Client: The target is UPF0235 protein AKJ40_00165 from candidate division MSBL1, possibly one domain of it: MLKQEDNGVVVNLKVIPNSQKFEIKDVNPWRKKLRISVSSSPEDGKANQELLDGLETVLGSKVDIVSGVKSREKQIVVRDVPIDEVIEKLGLRDFISDF

My starting antibody Fv is: VH: EVQLVESGGGLVQPGGSLRLSCAASGFTLSTKFMHWVRQAPGKGLEWVAYIHAKRSGTDYADSVKGRFTISADTSKNTAYLQMNSLRAEDTAVYYCSRMNILLNDSIKLDYWGQGTLVTVSS VL: DIQMTQSPSSLSASVGDRVTITCRASQAIGNDLAWYQQKPGKAPKLLIYAASTLQSGVPSRFSGSGSGTDFTLTISSLQPEDFATYYCQSSYSSPTFGQGTKVEIK

This is the structural model for those sequences.
């Protein structure tokens, strides 16, 4: 679900477009993906821009899409934030145990 | 000390209903994935359902979808399994268990209750 | 869905024997595999998670190995308290248990 890489923390996502709002939802425990809703439709990159803007606001740092630009299943990278802080800010302590 | 105690098992007729309870102590149940796993007499283990009460996540095995409902009462630190339209093949010892997801994406069911027997018989 | 196939389904062994149990997943699951011990009338007890990591409080005679599709539980020197049924478990699509391996006294 999360991995520290040389260029930042990689997070695996499932994006749900056409929702009521940007929201960090829950974790699929089998696929190990964080579900995030966005209000935008997927057309013209609007869902991606809303996703990145929302994540950057929550994390206080730059976020880029590393794979799945045209897919609801994406990988993003969080720049310059330690993995423990990413976990806390995304609310992932509700799902992931230490070690 | 972490403990899980199941209750509510018993003898019930086919088509009947039963509600199981899983009382937790030593941790906050709502912040963990809680599972029901059952074992028919002389058979192996079969996963039934999970709940993550704080984040309102649930899922069910295909064999029980539409008949069983998992829920939790966070004020009582207790999970429930409402079993409706019971069948003979639902006869089993029902365990509750706590699941952890680790950073390396591995999963463990680290604590189990002692189980409660459900018998569905005419 | 993933199927978990354990081998053998049962075995007889003596105290002090080295015992090996295998588990095969129908598709690659990385290291998302756990082993449980169950004694008659008791709940399962977690032994190993992440294929090879020993759970706290479990004796060091238990070890796990493997990745991908093929996994092994080893008991290096069987003790009287180790006569039980052993289950492997993956959670890749949903929790799926192997059918169990019963270890009996010879």
């Amino acid at each position: 679900m999360l991995k520290q890489e040389d260029n930042g923390v990689v997070v695996n996502l499932k994006v749900i477009p056409n929702s009521q709002k940007f929201e960090i939802k829950d974790v699929n425990p089998w696929r190990k993906k964080l579900r995030i809703s966005v209000s935008s439709s997927p057309e013209d990159g609007k869902a991606n821009q809303e996703l990145l803007d929302g994540l950057e606001t929550v994390l206080g740092s730059k976020v880029d899409i590393v794979s799945g630009v045209k897919s609801r299943e994406k990988q993003i990278v969080v720049r310059d934030v330690p993995i423990d802080e990413v976990i806390e800010k995304l609310g992932l302590r509700d799902f992931i145990s230490d070690f | 000390e972490v403990q899980l105690v199941e209750s509510g098992g018993g003898l019930v007729q086919p088509g009947g209903s039963l509600r199981l309870s899983c009382a937790a102590s030593g941790f906050t149940l709502s912040t963990k994935f809680m599972h029901w796993v059952r074992q028919a007499p002389g058979k192996g283990l079969e996963w039934v359902a999970y709940i993550h009460a704080k984040r309102s996540g649930t899922d069910y095995a295909d064999s029980v979808k539409g008949r069983f409902t998992i829920s939790a009462d966070t004020s009582k630190n207790t999970a429930y399994l409402q079993m409706n339209s019971l069948r003979a093949e639902d006869t089993a010892v029902y365990y509750c268990s706590r699941m952890n997801i680790l950073l390396n994406d591995s999963i463990k069911l680290d604590y189990w209750g002692q189980g409660t027997l459900v018998t569905v018989s005419s | 869905d993933i199927q978990m196939t354990q081998s053998p389904s049962s075995l007889s062994a003596s105290v002090g024997d080295r015992v090996t149990i295998t588990c095969r997943a129908s598709q690659a699951i990385g290291n998302d595999l756990a082993w449980y011990q169950q004694k008659p009338g008791k709940a399962p007890k977690l032994l190993i998670y992440a294929a090879s990591t020993l759970q706290s409080g479990v004796p060091s005679r238990f070890s796990g190995s493997g990745s991908g599709t093929d996994f092994t539980l080893t008991i290096s020197s069987l003790q009287p308290e180790d006569f039980a049924t052993y289950y492997c478990q993956s959670s890749y699509s949903s929790p799926t248990f192997g059918q169990g391996t019963k270890v009996e006294i010879k």

Where do they meet?

Consultant: Mainly at the target's P29–K32 stretch and at D94–S97. Every structure and outcome here is computed, not measured. Numbering runs sequentially along each chain, and residues without a heavy-chain or light-chain label are the target's.

Client: Heavy-chain H52 contacts D94 and F95, and light-chain S94 grazes W30. What do H52L and S94L at these positions do to binding?

Consultant: Reduced binding is predicted. The leucines reach F95 and W30, but the histidine's hydrogen bond to the D94 backbone goes, as does heavy-chain R55's salt bridge. Those polar losses may outweigh the packing.

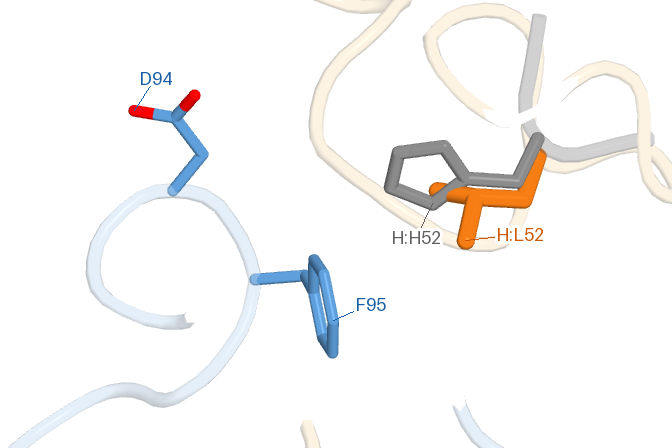
Heavy-chain H52L beside D94 and F95, with the old side chain gray, the new orange and target residues blue. In every panel, a dashed line is a polar contact in that particular model; only those that persist from model to model count as bonds in the text.

Client: Heavy-chain R55 pairs with D94 and bonds to the I24, K25 and G91 backbones; heavy-chain D59 bonds to W30. How would you characterise R55Y with D59R?

Consultant: Very unfavourable, by prediction. No reliable pose emerges, so there are no new contacts to interpret.

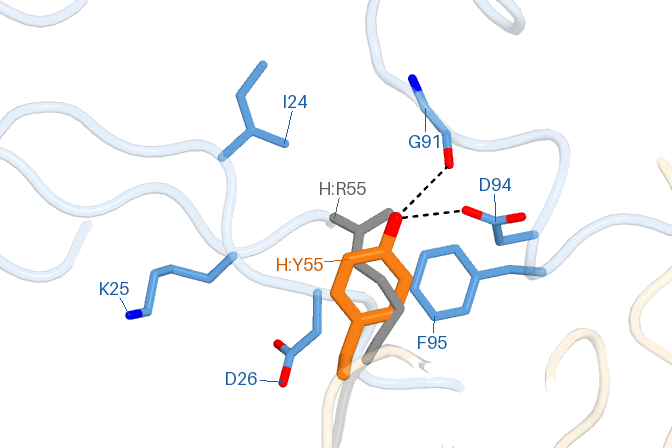
Heavy-chain R55Y with I24, K25, G91 and D94.

Client: Heavy-chain I101 touches P29 and S97, and heavy-chain L103 rests on I96. Would I101T with L103F bind weaker or stronger?

Consultant: Weaker, the prediction suggests. Phenylalanine adds M1, L2 and F99, but threonine loses P29 and the backbone bond to S97, which may matter more.

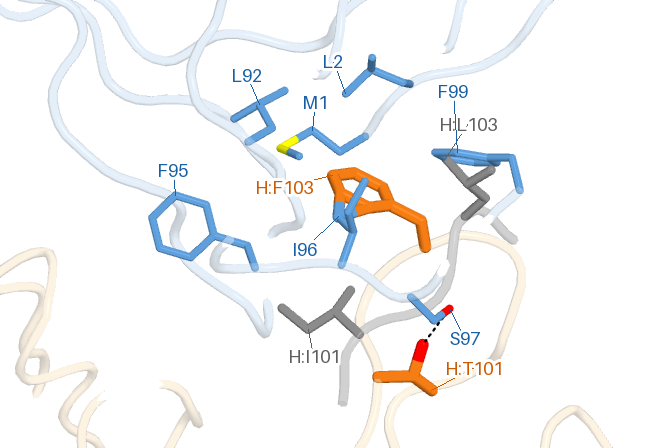
Heavy-chain I101T and L103F near M1, L2, I96 and S97.

Client: What about heavy-chain L103T, changing that I96 contact, with light-chain Y92F, where tyrosine skims W30 and R31?

Consultant: Predicted binding falls. Phenylalanine stays peripheral, while threonine leaves I96 for D98 and F99. Hydrogen bonds to D98 may be poor compensation for hydrophobic packing.

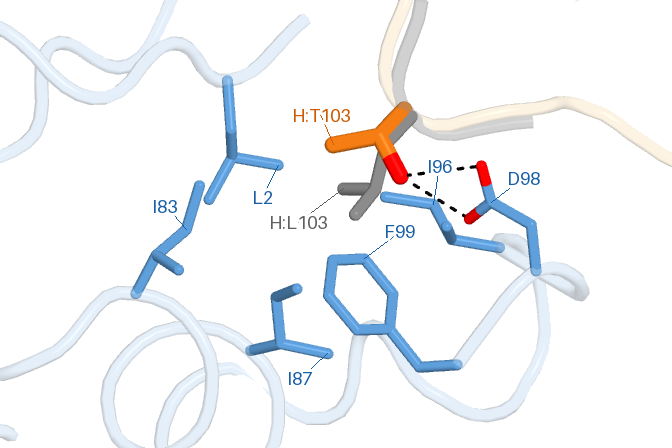
Heavy-chain L103T near I96, D98 and F99.

Client: Heavy-chain D105 bonds to the M1 backbone and to K32; light-chain S93 brushes W30. How do you rate tyrosines there, D105Y and S93Y?

Consultant: Unfavourable in the modelling. The first reaches L2 and K3, the second R31, so the contacts offer no clear explanation. Removing a negative charge near K32 could contribute.

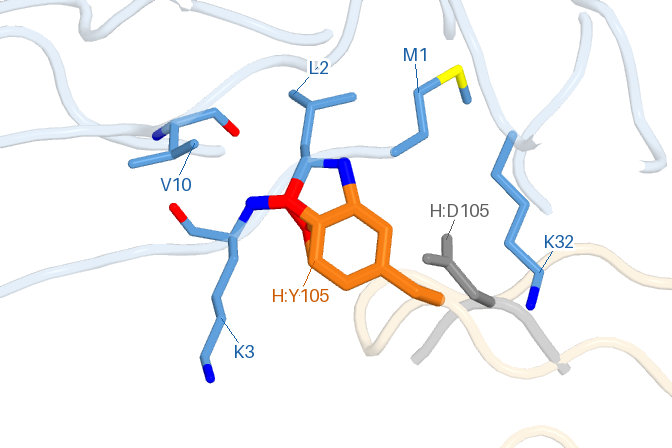
Heavy-chain D105Y among M1, L2, K3 and K32.

Client: Heavy-chain L102 hardly engages I96–D98, and light-chain S94 hardly engages W30. Weaker or stronger with L102N and S94G?

Consultant: Predicted stronger, so this becomes the current lead. Asparagine packs against F99 and bonds to its backbone, and heavy-chain N100, S106 and K108 also close on F99. That probably helps, though the glycine may contribute without adding contacts.

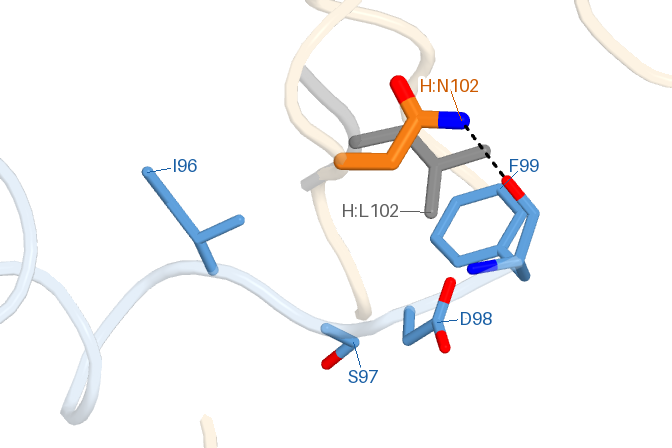
Heavy-chain L102N beside I96, S97, D98 and F99.

Client: Heavy-chain F33 lies against P29 and F95, and light-chain D32 pairs with the target's K32. What follows from F33Y and D32E?

Consultant: Enhanced predicted binding, and both mutations join the lead. Tyrosine keeps the packing and adds a hydrogen bond to the V27 backbone; glutamate keeps the salt bridge. Light-chain S91 and S93 gain backbone bonds too, so either mutation could be responsible.

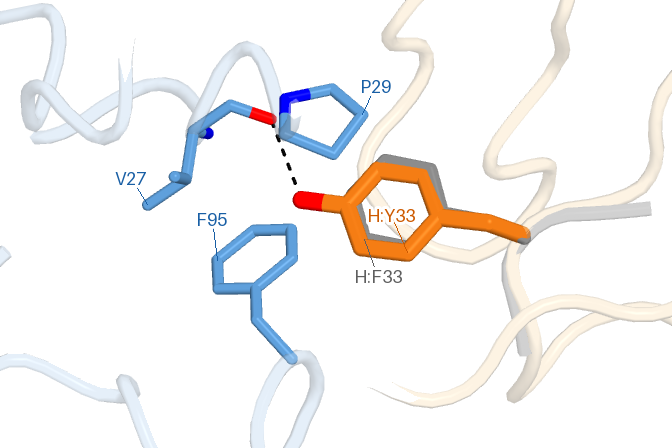
Heavy-chain F33Y with V27, P29 and F95.

Client: Heavy-chain N102 holds F99, and heavy-chain D105 holds M1 and K32. What is the effect of N102G with D105G?

Consultant: Predicted binding suffers greatly. Both glycines lose their grip, and those new light-chain bonds vanish. A more flexible CDR-H3 may add to the cost.

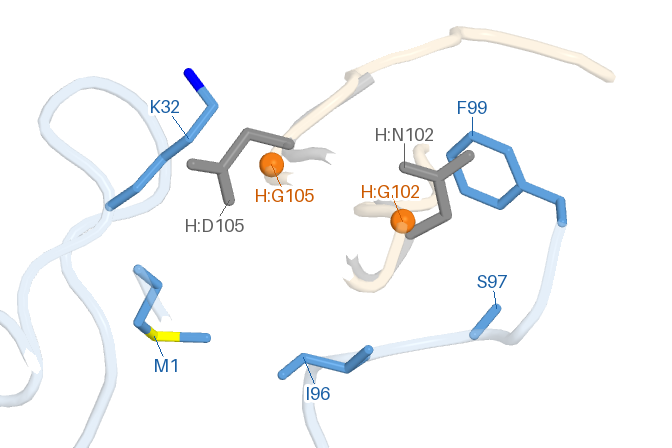
Heavy-chain N102G and D105G near M1, K32 and F99.

Client: Heavy-chain G57 just reaches D26, and light-chain S93 now bonds to W30 and R31. Would G57S with S93N beat the current lead?

Consultant: Yes, it is expected to bind more strongly, and it takes over. Serine hydrogen-bonds to D26, while asparagine trades the W30 bond for closer engagement of R31. Small polar groups seem to suit these charged neighbours.

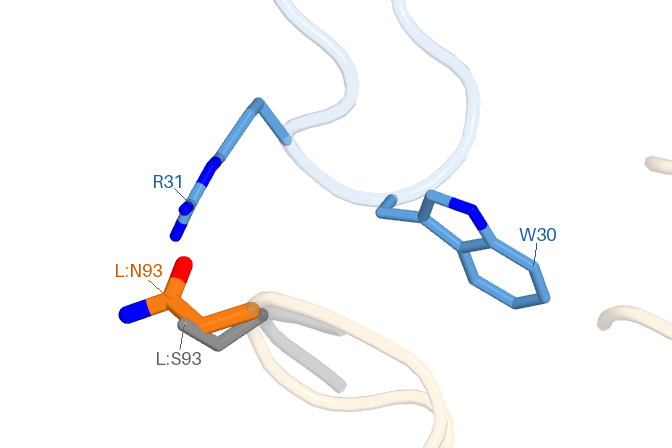
Light-chain S93N beside W30 and R31.

Client: Heavy-chain I101 now contacts K32 and S97, and light-chain N93 holds R31. What happens with I101L and the reversion N93S?

Consultant: Predicted binding is about unaltered, so the lead stays. Leucine keeps both contacts and adds P29; serine regains the W30 bond. Unless the mutations offset each other, heavy-chain G57S probably supplies the preceding gain.

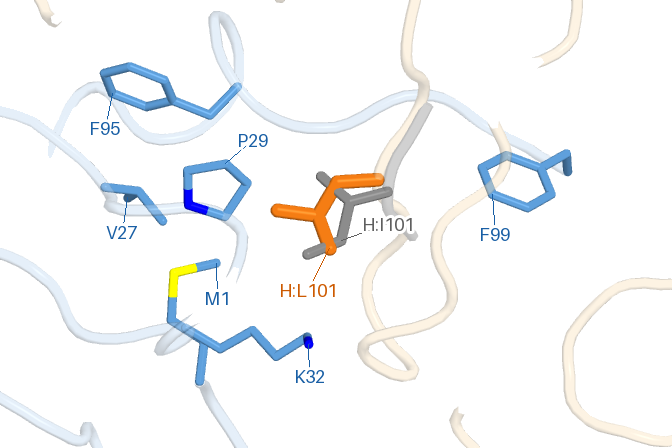
Heavy-chain I101L near P29, K32 and F95.

Client: Heavy-chain R55 still engages K25, G91, D94 and F95, and heavy-chain L103 now touches I87 and I96. Your assessment of R55W with L103R?

Consultant: Strongly unfavourable, as modelled. Tryptophan lies against D26 and F95 but loses the salt bridge and backbone bonds. Arginine abandons the isoleucines for D84. Both probably mismatch the chemistry of their original sites.

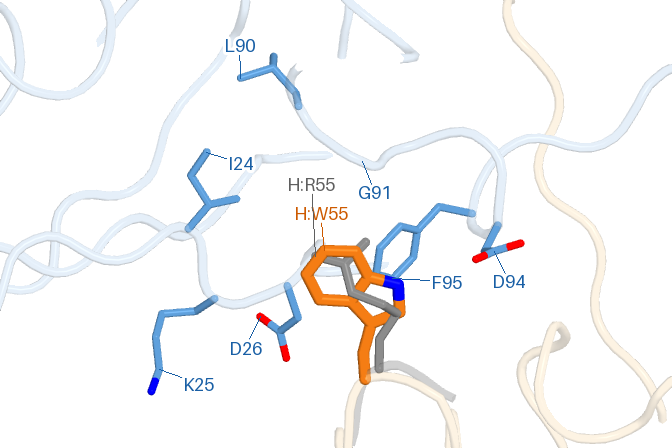
Heavy-chain R55W near K25, D26, G91, D94 and F95.

Client: With those same starting contacts, is heavy-chain R55Y with L103V weaker or stronger?

Consultant: Much weaker, by prediction. Tyrosine hydrogen-bonds to D94 but lacks arginine's charge and its backbone bonds. Valine scarcely reaches the isoleucines, presumably being too short.

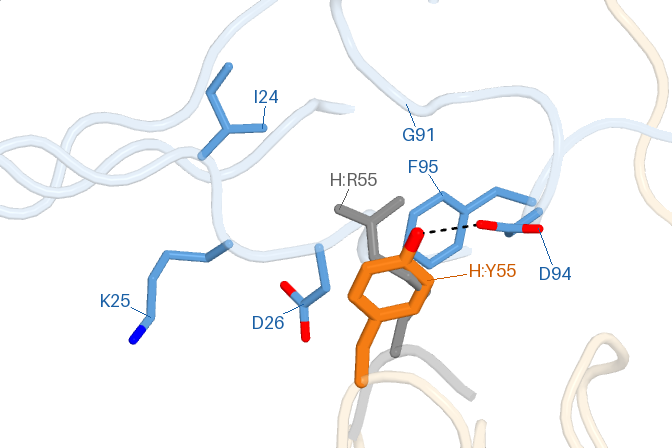
Heavy-chain R55Y near K25, G91, D94 and F95.

Client: Light-chain Y49, in the framework, touches F99, and light-chain G94 grazes W30. What comes of Y49F and G94L?

Consultant: Reduced binding is expected. Both positions keep similar contacts, yet heavy-chain Y50 and D59 lose theirs with N28. The cause may be an indirect shift in fit.

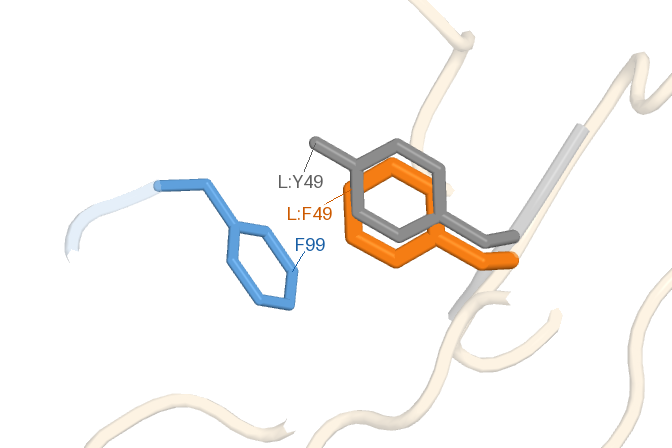
Light-chain Y49F beside F99.

Client: Heavy-chain D105 holds M1 and K32; light-chain S91 packs against W30 and bonds to K32. How do D105F and S91L fare?

Consultant: Predicted binding drops sharply. Phenylalanine adds L2 and I96 but loses the M1 bond, and leucine largely disengages from W30 and K32. The bulkier pair may fit poorly here.

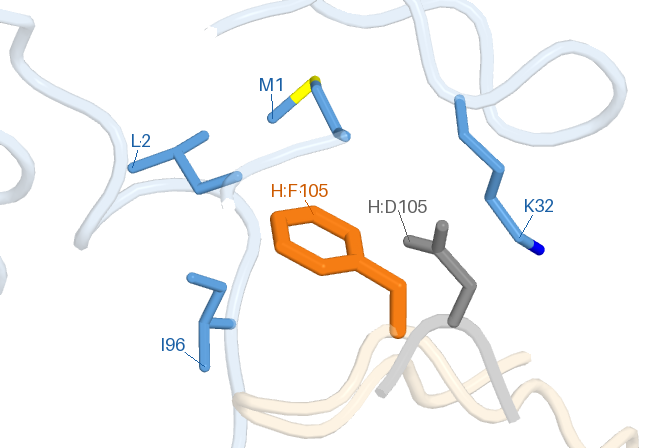
Heavy-chain D105F among M1, L2, K32 and I96.

Client: Heavy-chain D59 now bonds to N28, and heavy-chain N102 to F99. Would D59T with N102L be weaker or stronger?

Consultant: Far weaker, the model indicates. Threonine makes no lasting contact, and leucine lets go of F99. Losing both hydrogen bonds probably loosens two separate parts of the interface.

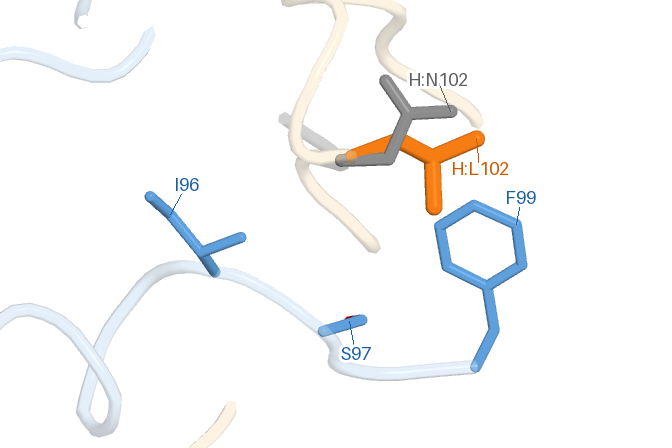
Heavy-chain N102L near I96, S97 and F99.

Client: Heavy-chain Y50 spans N28–W30, and heavy-chain N100 bonds to S97 and touches F99. What is the consequence of Y50H with N100G?

Consultant: Lower predicted binding. Histidine keeps only W30, and glycine loses the S97 bond. The smaller residues seem to leave both patches undercovered.

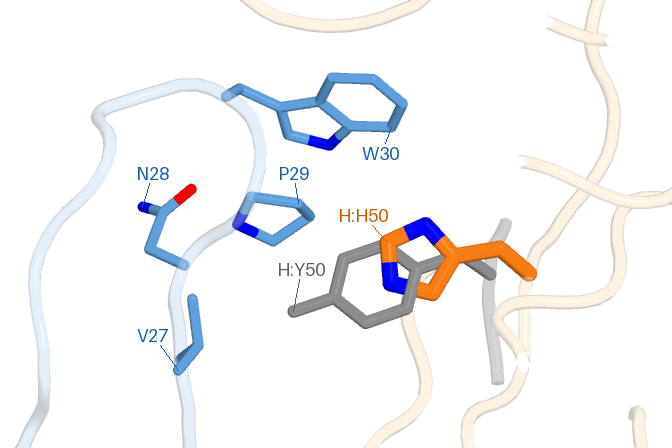
Heavy-chain Y50H beside N28, P29 and W30.

Client: Heavy-chain S106 and K108 both lie against F99. How would you describe S106V with K108D?

Consultant: Very unfavourable for predicted binding. Neither holds a contact, and heavy-chain N100, N102 and light-chain Y49 lose their F99 contacts too. Aspartate might repel the carboxylate if the target really ends at F99.

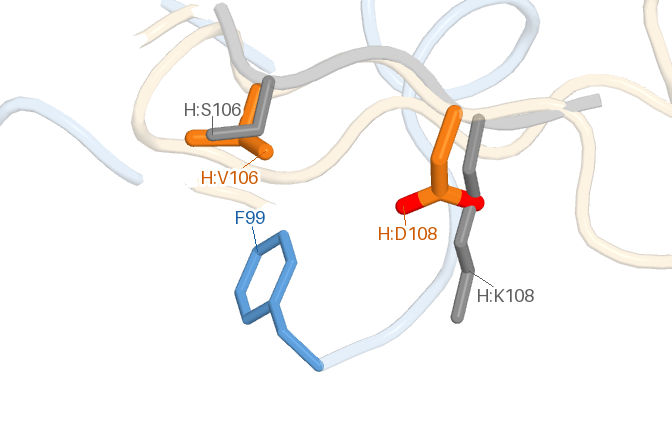
Heavy-chain S106V and K108D near F99.

Client: Heavy-chain Y33 engages V27, P29 and F95, and light-chain Q89 brushes W30. Weaker or stronger with Y33R and Q89E?

Consultant: Much weaker in the prediction. Arginine keeps tyrosine's contacts and glutamate makes no steady ones, while nearby contacts with N28, W30 and D94 disappear. Placing charges near this hydrophobic centre may be costly.

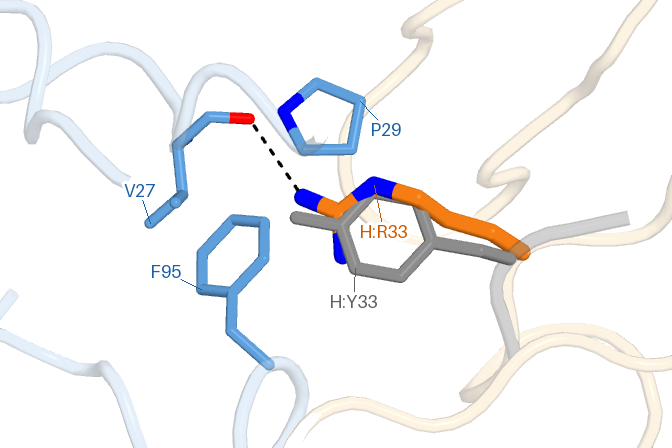
Heavy-chain Y33R with V27, P29 and F95.

Client: Which design is best overall?

Consultant: The one with heavy-chain F33Y, G57S and L102N and light-chain D32E, S93N and S94G. It has a confidently modelled interface and far better predicted binding than the start: VH: EVQLVESGGGLVQPGGSLRLSCAASGFTLSTKYMHWVRQAPGKGLEWVAYIHAKRSSTDYADSVKGRFTISADTSKNTAYLQMNSLRAEDTAVYYCSRMNINLNDSIKLDYWGQGTLVTVSS VL: DIQMTQSPSSLSASVGDRVTITCRASQAIGNELAWYQQKPGKAPKLLIYAASTLQSGVPSRFSGSGSGTDFTLTISSLQPEDFATYYCQSSYNGPTFGQGTKVEIK

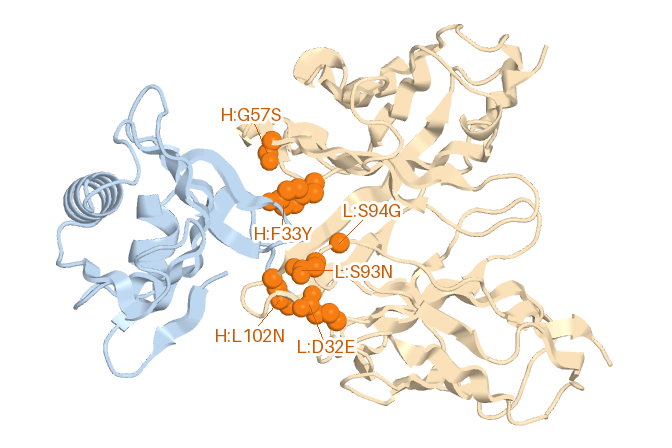
The final complex, target pale blue and binder pale orange, with side chains that differ from the start as orange spheres.

Client: So what does this target want?

Consultant: The mutations come in pairs, so individual preferences are inferred. The predictions favour tyrosines at heavy-chain 33 and 50 around P29, W30 and F95, with heavy-chain H52 and R55 holding D94. They favour small polar partners at heavy-chain S57 for D26, heavy-chain D59 for N28 and light-chain S91 for K32, plus acidic heavy-chain D105 and light-chain E32 near K32.

Heavy-chain N100, N102, S106 and K108 enclose the S97–F99 tail. Leucine suits heavy-chain 103 against I87 and I96, and isoleucine or leucine suits heavy-chain 101.

The predictions argue against aromatics at heavy-chain 55 and 105, leucine at light-chain 94, glycines replacing hydrogen-bonding CDR-H3 residues, and new charges beside the hydrophobic centre. Extra packing that sacrifices an established polar contact is generally not favoured.